# Fitting a nanobody to an acidic protein surface

How does a binder grip a surface where carboxylates lie among greasy side chains and an arginine? Covering hydrocarbon is favorable, but a charged group stripped of water needs a new partner. That is the problem at this site on a Veillonella protein, the phage replisome organiser N-terminal domain-containing protein.

Target: MSVLCEDDVIREQAVEKCNQLTQAGEKCNFTIIHNQMRKAKGLPPIYDDNVIDDTKEKELTKDDKQAYFWWKFKHDFFDDIGIKRLSKLTNGDTLILLYVKLINLSLKRNGYICYEGTGIDLIEELSLHLDRDIEECRELIEKSEKYNLVTLTDNNETIYINSFNTYTGVDDAKTRMRNSRERNKQQKAF

Starting nanobody: QVQLQESGGGLVQAGGSLRLSCTTSGRTLSLYPLSWFRQAPGEEREFVGAIDSTGGKTYYADSVKGRFTISRDNAKNTFYLQMNSLKTEDTAVYYCAASISTRSMYEAGGDAYWGQGTQVTVSS

Computed backbone of the complex, before any changes:
């Protein structure tokens, strides 16, 4: 079993491909290569192919390599029934803080937290990332899954933050981009 | 706290089979590294096999590899040891353990929650 999340493996392969092309004097568009490799594995693209202009060489940017560096802490965060259920536990305030740290940790992989093999298992890696006791991290994940805040997949090797798109505004961004494309199409009357 | 309980031990003829079970109430076992150990009279507790918390990678002591199979059933919150082709040297008290970390699941002295044990006796 690869100890990296499937997208992390694909991302590393895309970086290596770009480095090889650059060393050979060829142009590299990381976003296109990354999406092509995801498509070959049957995964959806991270970026819309219709927006990418592959006739232009682009330098890799921070956004091309990583999805997010911040998220929106909205006024109704504590209205989530899963958050309310965490708050009723004996150590609920601590668990909510740790859940917020899980959100932060998920930003670099589009809502996913993956077992990377730097610890013996996922819970030990989380204890290192969160700087907390292993049993506390195990409780965090158990309760977060029970209260539908996260989903465990890949035989407990991958955590997904169920409300990630709400926290990052991805749905709002996709709606704004769709509306902008519709306006641009209407404005291109020749 | 995790309170583990083994079952399924007993007397069996050499060459026979037994299936041990380990379960608990109140907590899920699915996020723990889980191990089986055994202890013969006058000997130290020895590692038999384990399943990690991340997707069912299994590990076995050389003395049982190919004869014993470890599995879990998350729906029943139960951890199993299927023992086939039993030998008289497999006679021991068998313990299940839910280890605090995967690092400790191989070691009898590691931080873990332990069951009370179940006796397996293999007669010739």
């Amino acid at each position: 079993m690869s100890v990296l999340c499937e997208d992390d493996v694909i991302r590393e392969q895309a970086v290596e491909k770009c480095n090889q092309l650059t060393q050979a004097g060829e142009k590299c568009n990381f976003t296109i290569i990354h999406n092509q490799m995801r498509k070959a594995k049957g995964l959806p693209p991270i970026y819309d192919d219709n927006v990418i202009d592959d006739t232009k060489e682009k330098e890799l940017t921070k956004d091309d390599k990583q999805a997010y560096f911040w998220w929106k802490f909205k006024h109704d965060f504590f209205d989530d029934i899963g958050i309310k259920r965490l708050s009723k536990l004996t150590n609920g305030d601590t668990l909510i803080l740790l859940y917020v740290k899980l959100i932060n940790l998920s930003l670099k992989r589009n809502g996913y937290i993956c077992y990377e093999g730097t610890g013996i298992d996922l819970i030990e890696e989380l204890s290192l990332h969160l700087d907390r006791d292993i049993e506390e991290c195990r409780e965090l994940i158990e309760k977060s899954e029970k209260y539908n805040l996260v989903t465990l997949t890949d035989n407990n090797e991958t955590i997904y933050i169920n409300s990630f798109n709400t926290y990052t505004g991805v749905d709002d961004a996709k709606t704004r981009m769709r509306n902008s494309r519709e306006r641009n199409k209407q404005q291109k009357a020749f | 706290q995790v309170q583990l309980q083994e079952s399924g031990g007993g007397l069996v003829q050499a060459g026979g089979s037994l299936r041990l079970s380990c379960t608990t109430s109140g907590r899920t076992l699915s996020l723990y590294p889980l191990s089986w150990f055994r202890q013969a009279p006058g000997e130290e507790r020895e590692f038999v096999g384990a399943i990690d918390s991340t997707g069912g990678k299994t590990y076995y002591a050389d003395s049982v590899k190919g004869r014993f199979t470890i599995s879990r059933d998350n729906a029943k919150n139960t951890f199993y040891l299927q023992m086939n082709s039993l030998k008289t040297e497999d006679t021991a008290v068998y313990y299940c353990a839910a280890s605090i970390s995967t690092r400790s699941m191989y070691e009898a002295g590691g931080d873990a929650y332990w069951g009370q044990g179940t006796q397996v006796t293999v007669s010739s």

Numbering runs sequentially along each chain, without an antibody scheme. Every structure and binding outcome here is computed, not measured. Each mutant is made from the best design so far and compared with it.

## CDR2 and CDR3

What does G55D + R103K do, given that Gly55 has no lasting contact and Arg103 only grazes target Ile120?

Prediction: A loss, with no reliable pose to explain it. Neither change is kept.

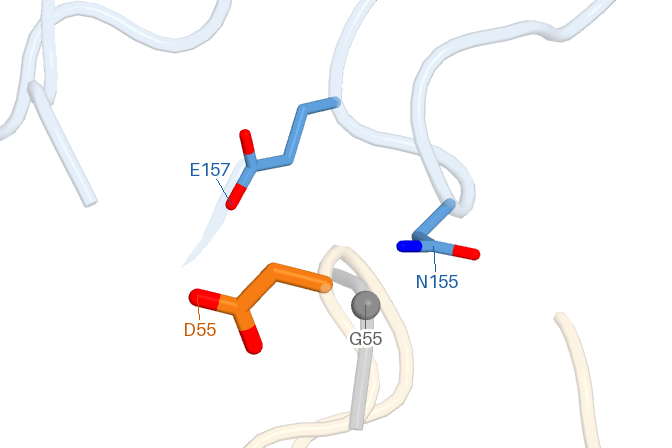
G55D laid onto the earlier pose near target Asn155 and Glu157, with the old side chain gray, the new orange and target residues blue. In every panel, a dashed line is a polar contact in that particular model; only those that persist from model to model count as bonds in the text.

Binder Thr102 rests on target Ile120 and hydrogen-bonds to Asp121. What if T102S removes its methyl group?

Prediction: A large gain, and T102S is carried forward. Serine keeps both contacts, while binder Thr54 now meets target Asn156. Perhaps the smaller residue lets the loops settle closer.

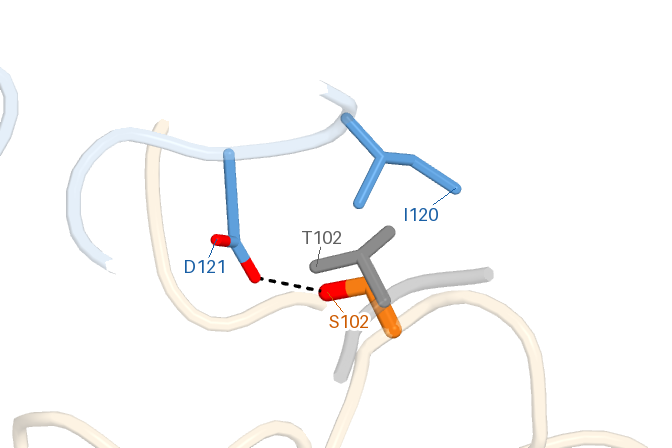
T102S beside target Ile120 and Asp121.

## CDR1 and its neighboring loops

Binder Arg27 forms a salt bridge with target Glu142, and Gly56 brushes target Asn155. How does R27Y + G56H fare?

Prediction: Binding is much weaker, and the pose is uncertain. Tyrosine cannot replace the charge pair, though either change could be responsible.

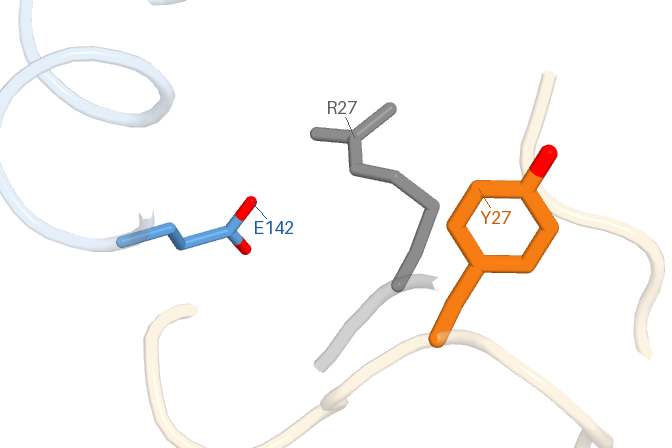
R27Y beside target Glu142.

Binder Tyr32 lies against target Glu135 and Arg138, hydrogen-bonding to the glutamate, while Asp111 has no regular partner. What follows from Y32W + D111S?

Prediction: A large loss. Trp32 retains only Arg138, and Ser111 stays unengaged. The pose shifts, possibly to fit the larger ring, and binder Arg27, Thr28 and Ser30 lose their holds on target Glu142 and Asn156.

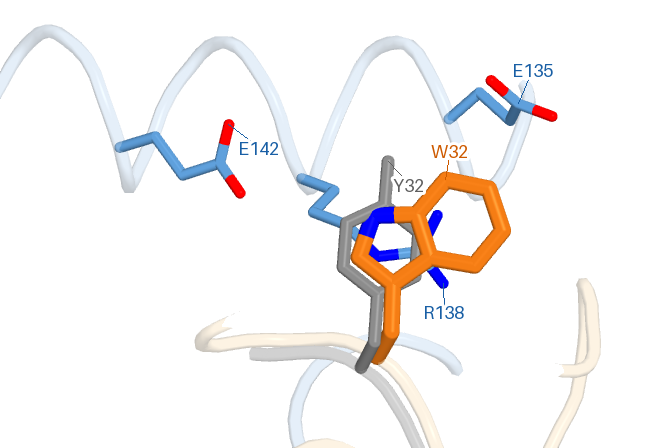
Y32W among target Glu135, Arg138 and Glu142.

What about I100Y + R103Y? Ile100 touches target Glu135 and makes a backbone hydrogen bond to Arg138; Arg103 leans on target Ile120 and pairs with Glu124.

Prediction: The changes greatly weaken binding. Tyr100 keeps the backbone bond but leaves Glu135, which also loses its bond to binder Tyr113. Tyr103 trades the salt bridge for a hydrogen bond. Poorer partnering of both glutamates may be the cost.

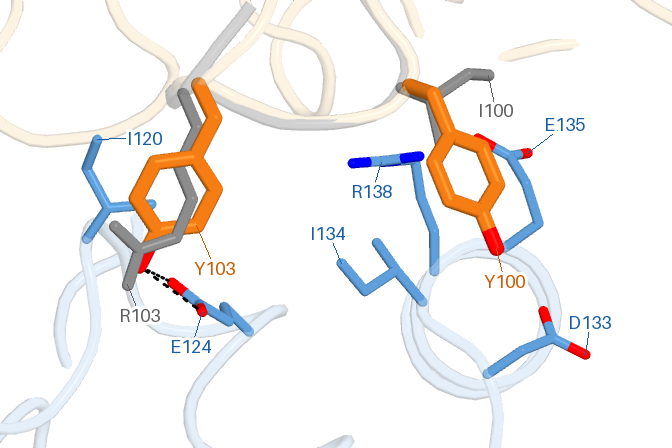
I100Y + R103Y with target Ile120, Glu124, Glu135 and Arg138.

Binder Ser30 makes a backbone hydrogen bond to target Asn156, and Thr54 sits against target Leu122, Asn156 and Glu157. Does S30N + T54Y matter?

Prediction: Binding is about the same, so neither change is kept. Asn30 adds a bond to Asn156, while Tyr54 exchanges Glu157 for target Asp121 and Ile123. Extra contacts need not bring a net benefit.

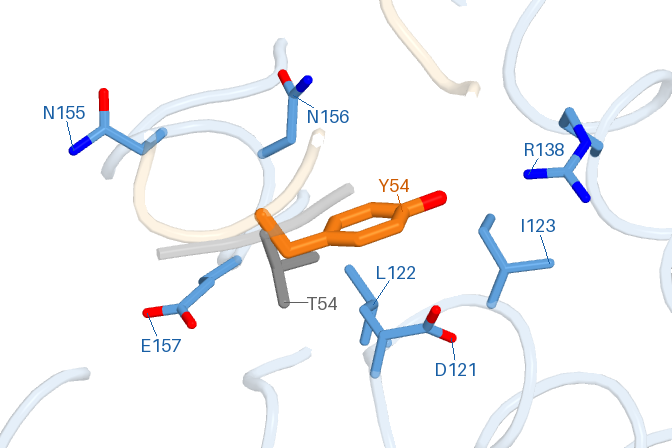
T54Y near target Asp121, Leu122, Ile123, Asn156 and Glu157.

What does Y32W do alone, replacing the tyrosine that contacts target Glu135 and Arg138?

Prediction: Binding is much weaker. Trp32 stays on Arg138 and bonds to target Glu142, but Glu135 loses its bonds to binder positions 32 and 113. A backbone bond between binder Gly55 and target Asn155 also goes. These losses seem to outweigh the new bond.

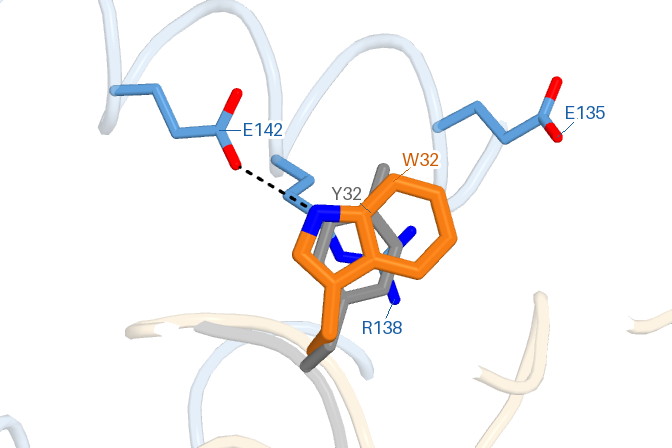
Y32W with target Glu135, Arg138 and Glu142.

And Y32W + D52I, which replaces that same tyrosine along with an aspartate lacking any stable target contact?

Prediction: A large gain, and both changes are carried forward. Trp32 again bonds to target Glu142, Ile52 only skims target Ile120, and binder Thr54 gains a bond to the backbone of target Leu122. D52I alone separates this mutant from the previous one, so it makes the difference when Trp32 is present. Removing negative charge near an acidic surface may help, as may reshaping CDR2.

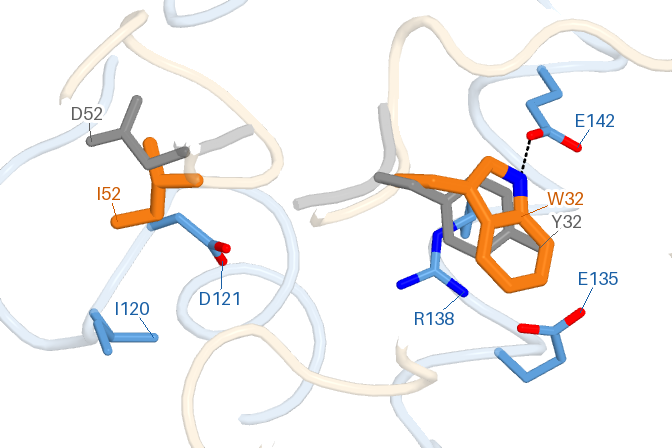
Y32W + D52I with target Ile120, Asp121, Glu135, Arg138 and Glu142.

## Around target Asp121, Arg138 and Asn156

Binder Ser102 touches target Ile120 and bonds to Asp121. What happens with S102Y?

Prediction: A large loss. Tyrosine keeps those contacts and reaches target Glu124 and Ile134, but binder Arg103 loses its salt bridge and Ile100 its backbone bond. With serine also favored over threonine, space here appears limited.

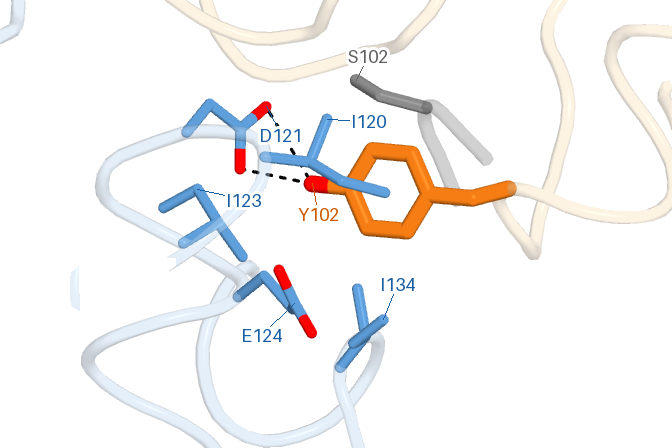
S102Y among target Ile120, Asp121, Glu124 and Ile134.

Binder Trp32 contacts target Arg138 and Glu142, while Gly55 bonds backbone to backbone with target Asn155. Where does W32Y + G55D lead?

Prediction: To much weaker binding, without a trustworthy pose. Both mutants containing Asp55 lose ground, hinting that glycine's flexibility or neutrality matters, but neither isolates it.

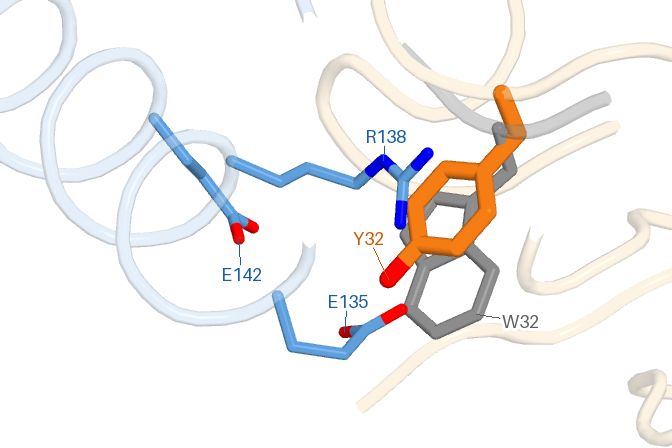
W32Y near target Glu135, Arg138 and Glu142.

Binder Ser53 and Gly56 lightly touch target Asp121 and Asn155, respectively. What comes of S53K + G56N?

Prediction: A large loss, and the complex has no dependable arrangement. Lysine might seem to suit the nearby aspartate, but this turn may lack room for one or both changes.

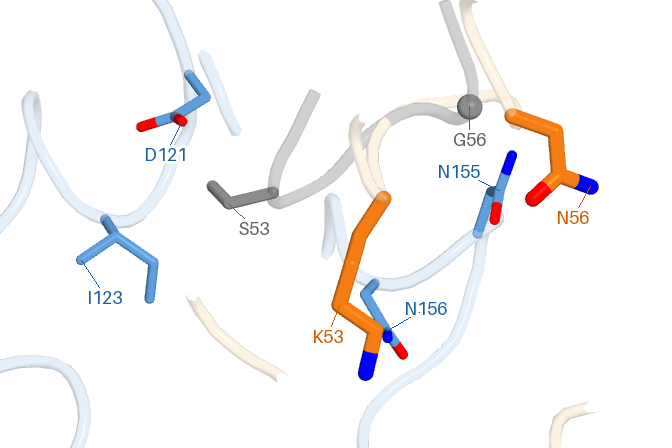
S53K + G56N laid onto the earlier pose near target Asp121 and Asn155.

What of S30R + L31D? Ser30 has its backbone bond to target Asn156, and Leu31 nestles among target Arg138, Ile141, Glu142 and Asn156.

Prediction: Binding weakens sharply, and no clear pose emerges. Burying a carboxylate beside Ile141 and Glu142 is plausibly costly, although Arg30 may contribute.

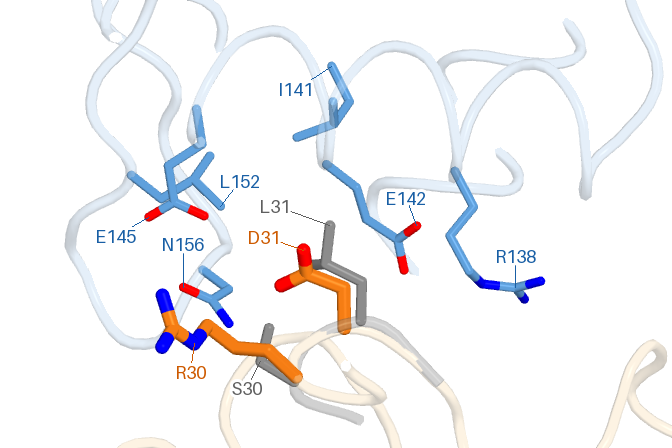
S30R + L31D laid onto the earlier pose near target Arg138, Ile141, Glu142 and Asn156.

With binder Ser53 grazing target Asp121, and Ile100 making its backbone bond to target Arg138, how does S53R + I100L compare?

Prediction: The loss is large. The placement is too uncertain for contacts to explain it, and the changes cannot be judged separately.

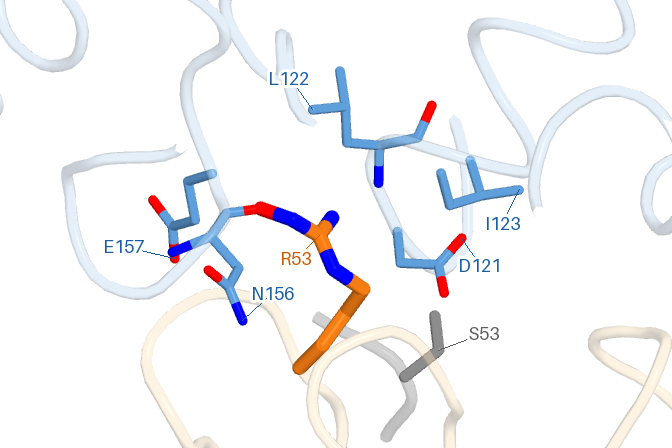
S53R near target Asp121, Leu122, Ile123 and Asn156.

Binder Ser30 bonds to target Asn156, while Arg103 spans target Ile120 and Glu124. What does S30E + R103S bring?

Prediction: Weaker binding. Glu30 bonds to Asn156 but approaches target Glu145, and Ser103 offers Glu124 a backbone bond in place of a salt bridge. Both changes make the binder more negative, which probably suits this surface poorly.

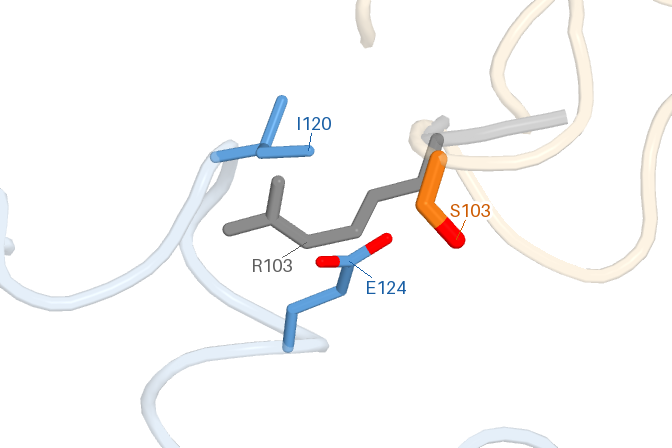
R103S beside target Ile120 and Glu124.

Binder Ser53 and Ser99 scarcely reach target Asp121 and Arg138, respectively. What if S53W + S99K enlarges both?

Prediction: A loss. Trp53 covers target Leu122, Ile123 and Asn156, while Lys99 adds no firm contact. Binder Ser30 and Leu31 lose contacts with Asn156, suggesting that the new ring competes with CDR1.

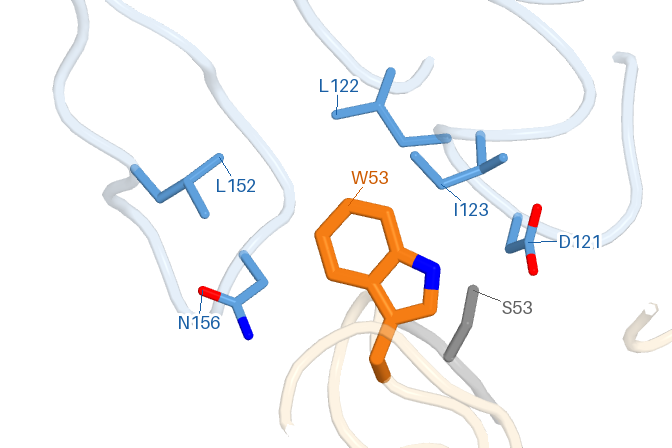
S53W among target Leu122, Ile123 and Asn156.

How about S53P + D111S, replacing the same serine near target Asp121 and the binder's unengaged Asp111?

Prediction: Binding is stronger, and both changes are carried forward. Pro53 rests on Asp121 and makes a backbone bond to target Asn156. Its compact ring may steady the turn. Ser111 finds no lasting partner, but losing a negative charge could also help.

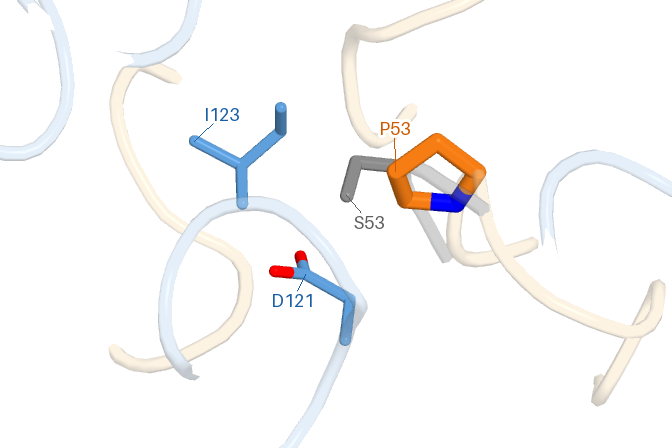
S53P beside target Asp121 and Ile123.

## Around target Ile120

Binder Trp32 holds target Arg138 and Glu142, and Arg103 holds target Ile120 and Glu124. What is the effect of W32Y + R103K?

Prediction: A loss. Tyr32 keeps Arg138 but lacks the Glu142 bond, while Lys103 keeps the salt bridge but leaves Ile120. Each replacement does only part of the old job, and either shortfall could matter.

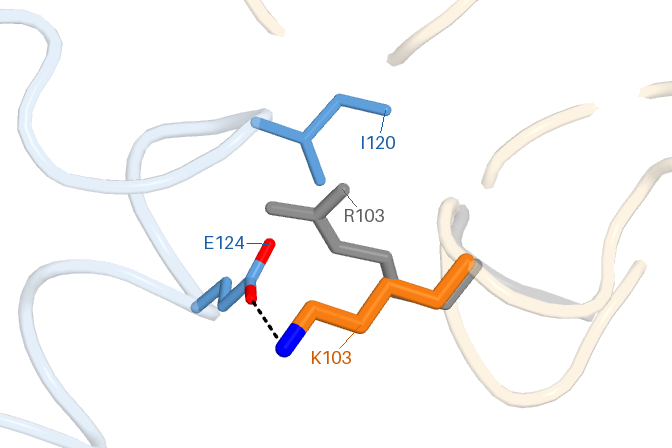
R103K beside target Ile120 and Glu124.

Binder Tyr59 just brushes target Ile120. What if Y59F removes its hydroxyl?

Prediction: Binding is essentially unchanged, and tyrosine stays. Phe59 makes no persistent contact, so the hydroxyl probably contributes little.

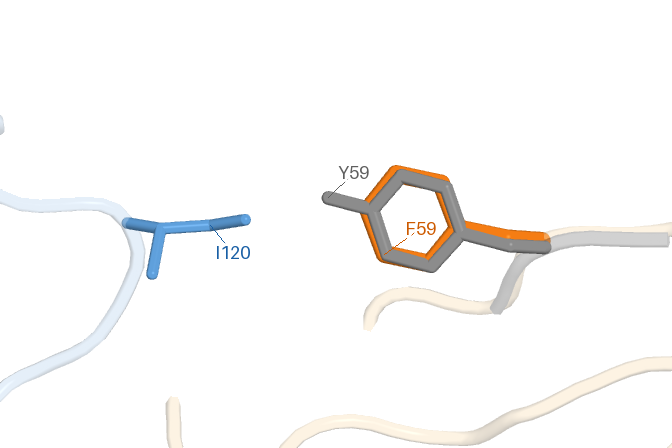
Y59F near target Ile120.

## The whole interface

The best design overall carries Y32W + D52I + S53P + T102S + D111S. Its modelled interface is confident, and its predicted binding is much stronger than the starting nanobody's.

Final sequence: QVQLQESGGGLVQAGGSLRLSCTTSGRTLSLWPLSWFRQAPGEEREFVGAIIPTGGKTYYADSVKGRFTISRDNAKNTFYLQMNSLKTEDTAVYYCAASISSRSMYEAGGSAYWGQGTQVTVSS

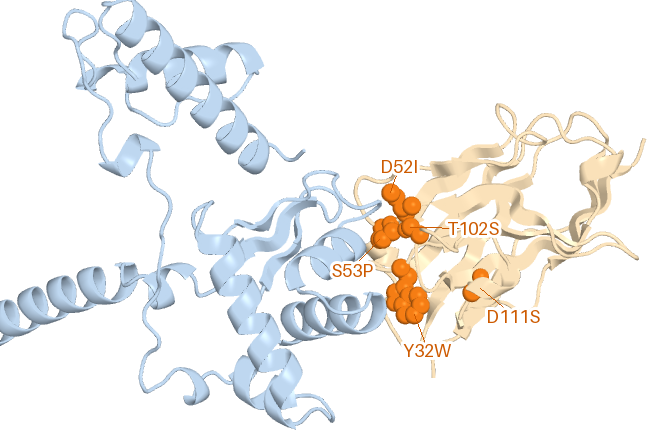
The final complex, with the target pale blue, the binder pale orange and side chains that differ from the start as orange spheres.

So what does this target want? In CDR1, the predictions favor a positive Arg27 facing target Glu142 and a hydrophobic Leu31 against target Ile141 and Leu152. Trp32 links target Arg138 and Glu142, but is favored only in designs that also carry Ile52.

In CDR2, they favor a compact turn of Pro53, Thr54 and Gly55, held by hydrogen bonds involving the backbone. In CDR3, they favor an aliphatic Ile100 by target Glu135, a small polar Ser102 at target Asp121, and Arg103, which supplies both packing on target Ile120 and a charge for Glu124.

They disfavor bulk at binder position 102. Less certainly, because the changes come in pairs, they disfavor large residues at 53, acids at 30, 31 or 55, and giving up the arginines at 27 and 103. Avoid a side chain that adds contacts of its own at the expense of its neighbors'.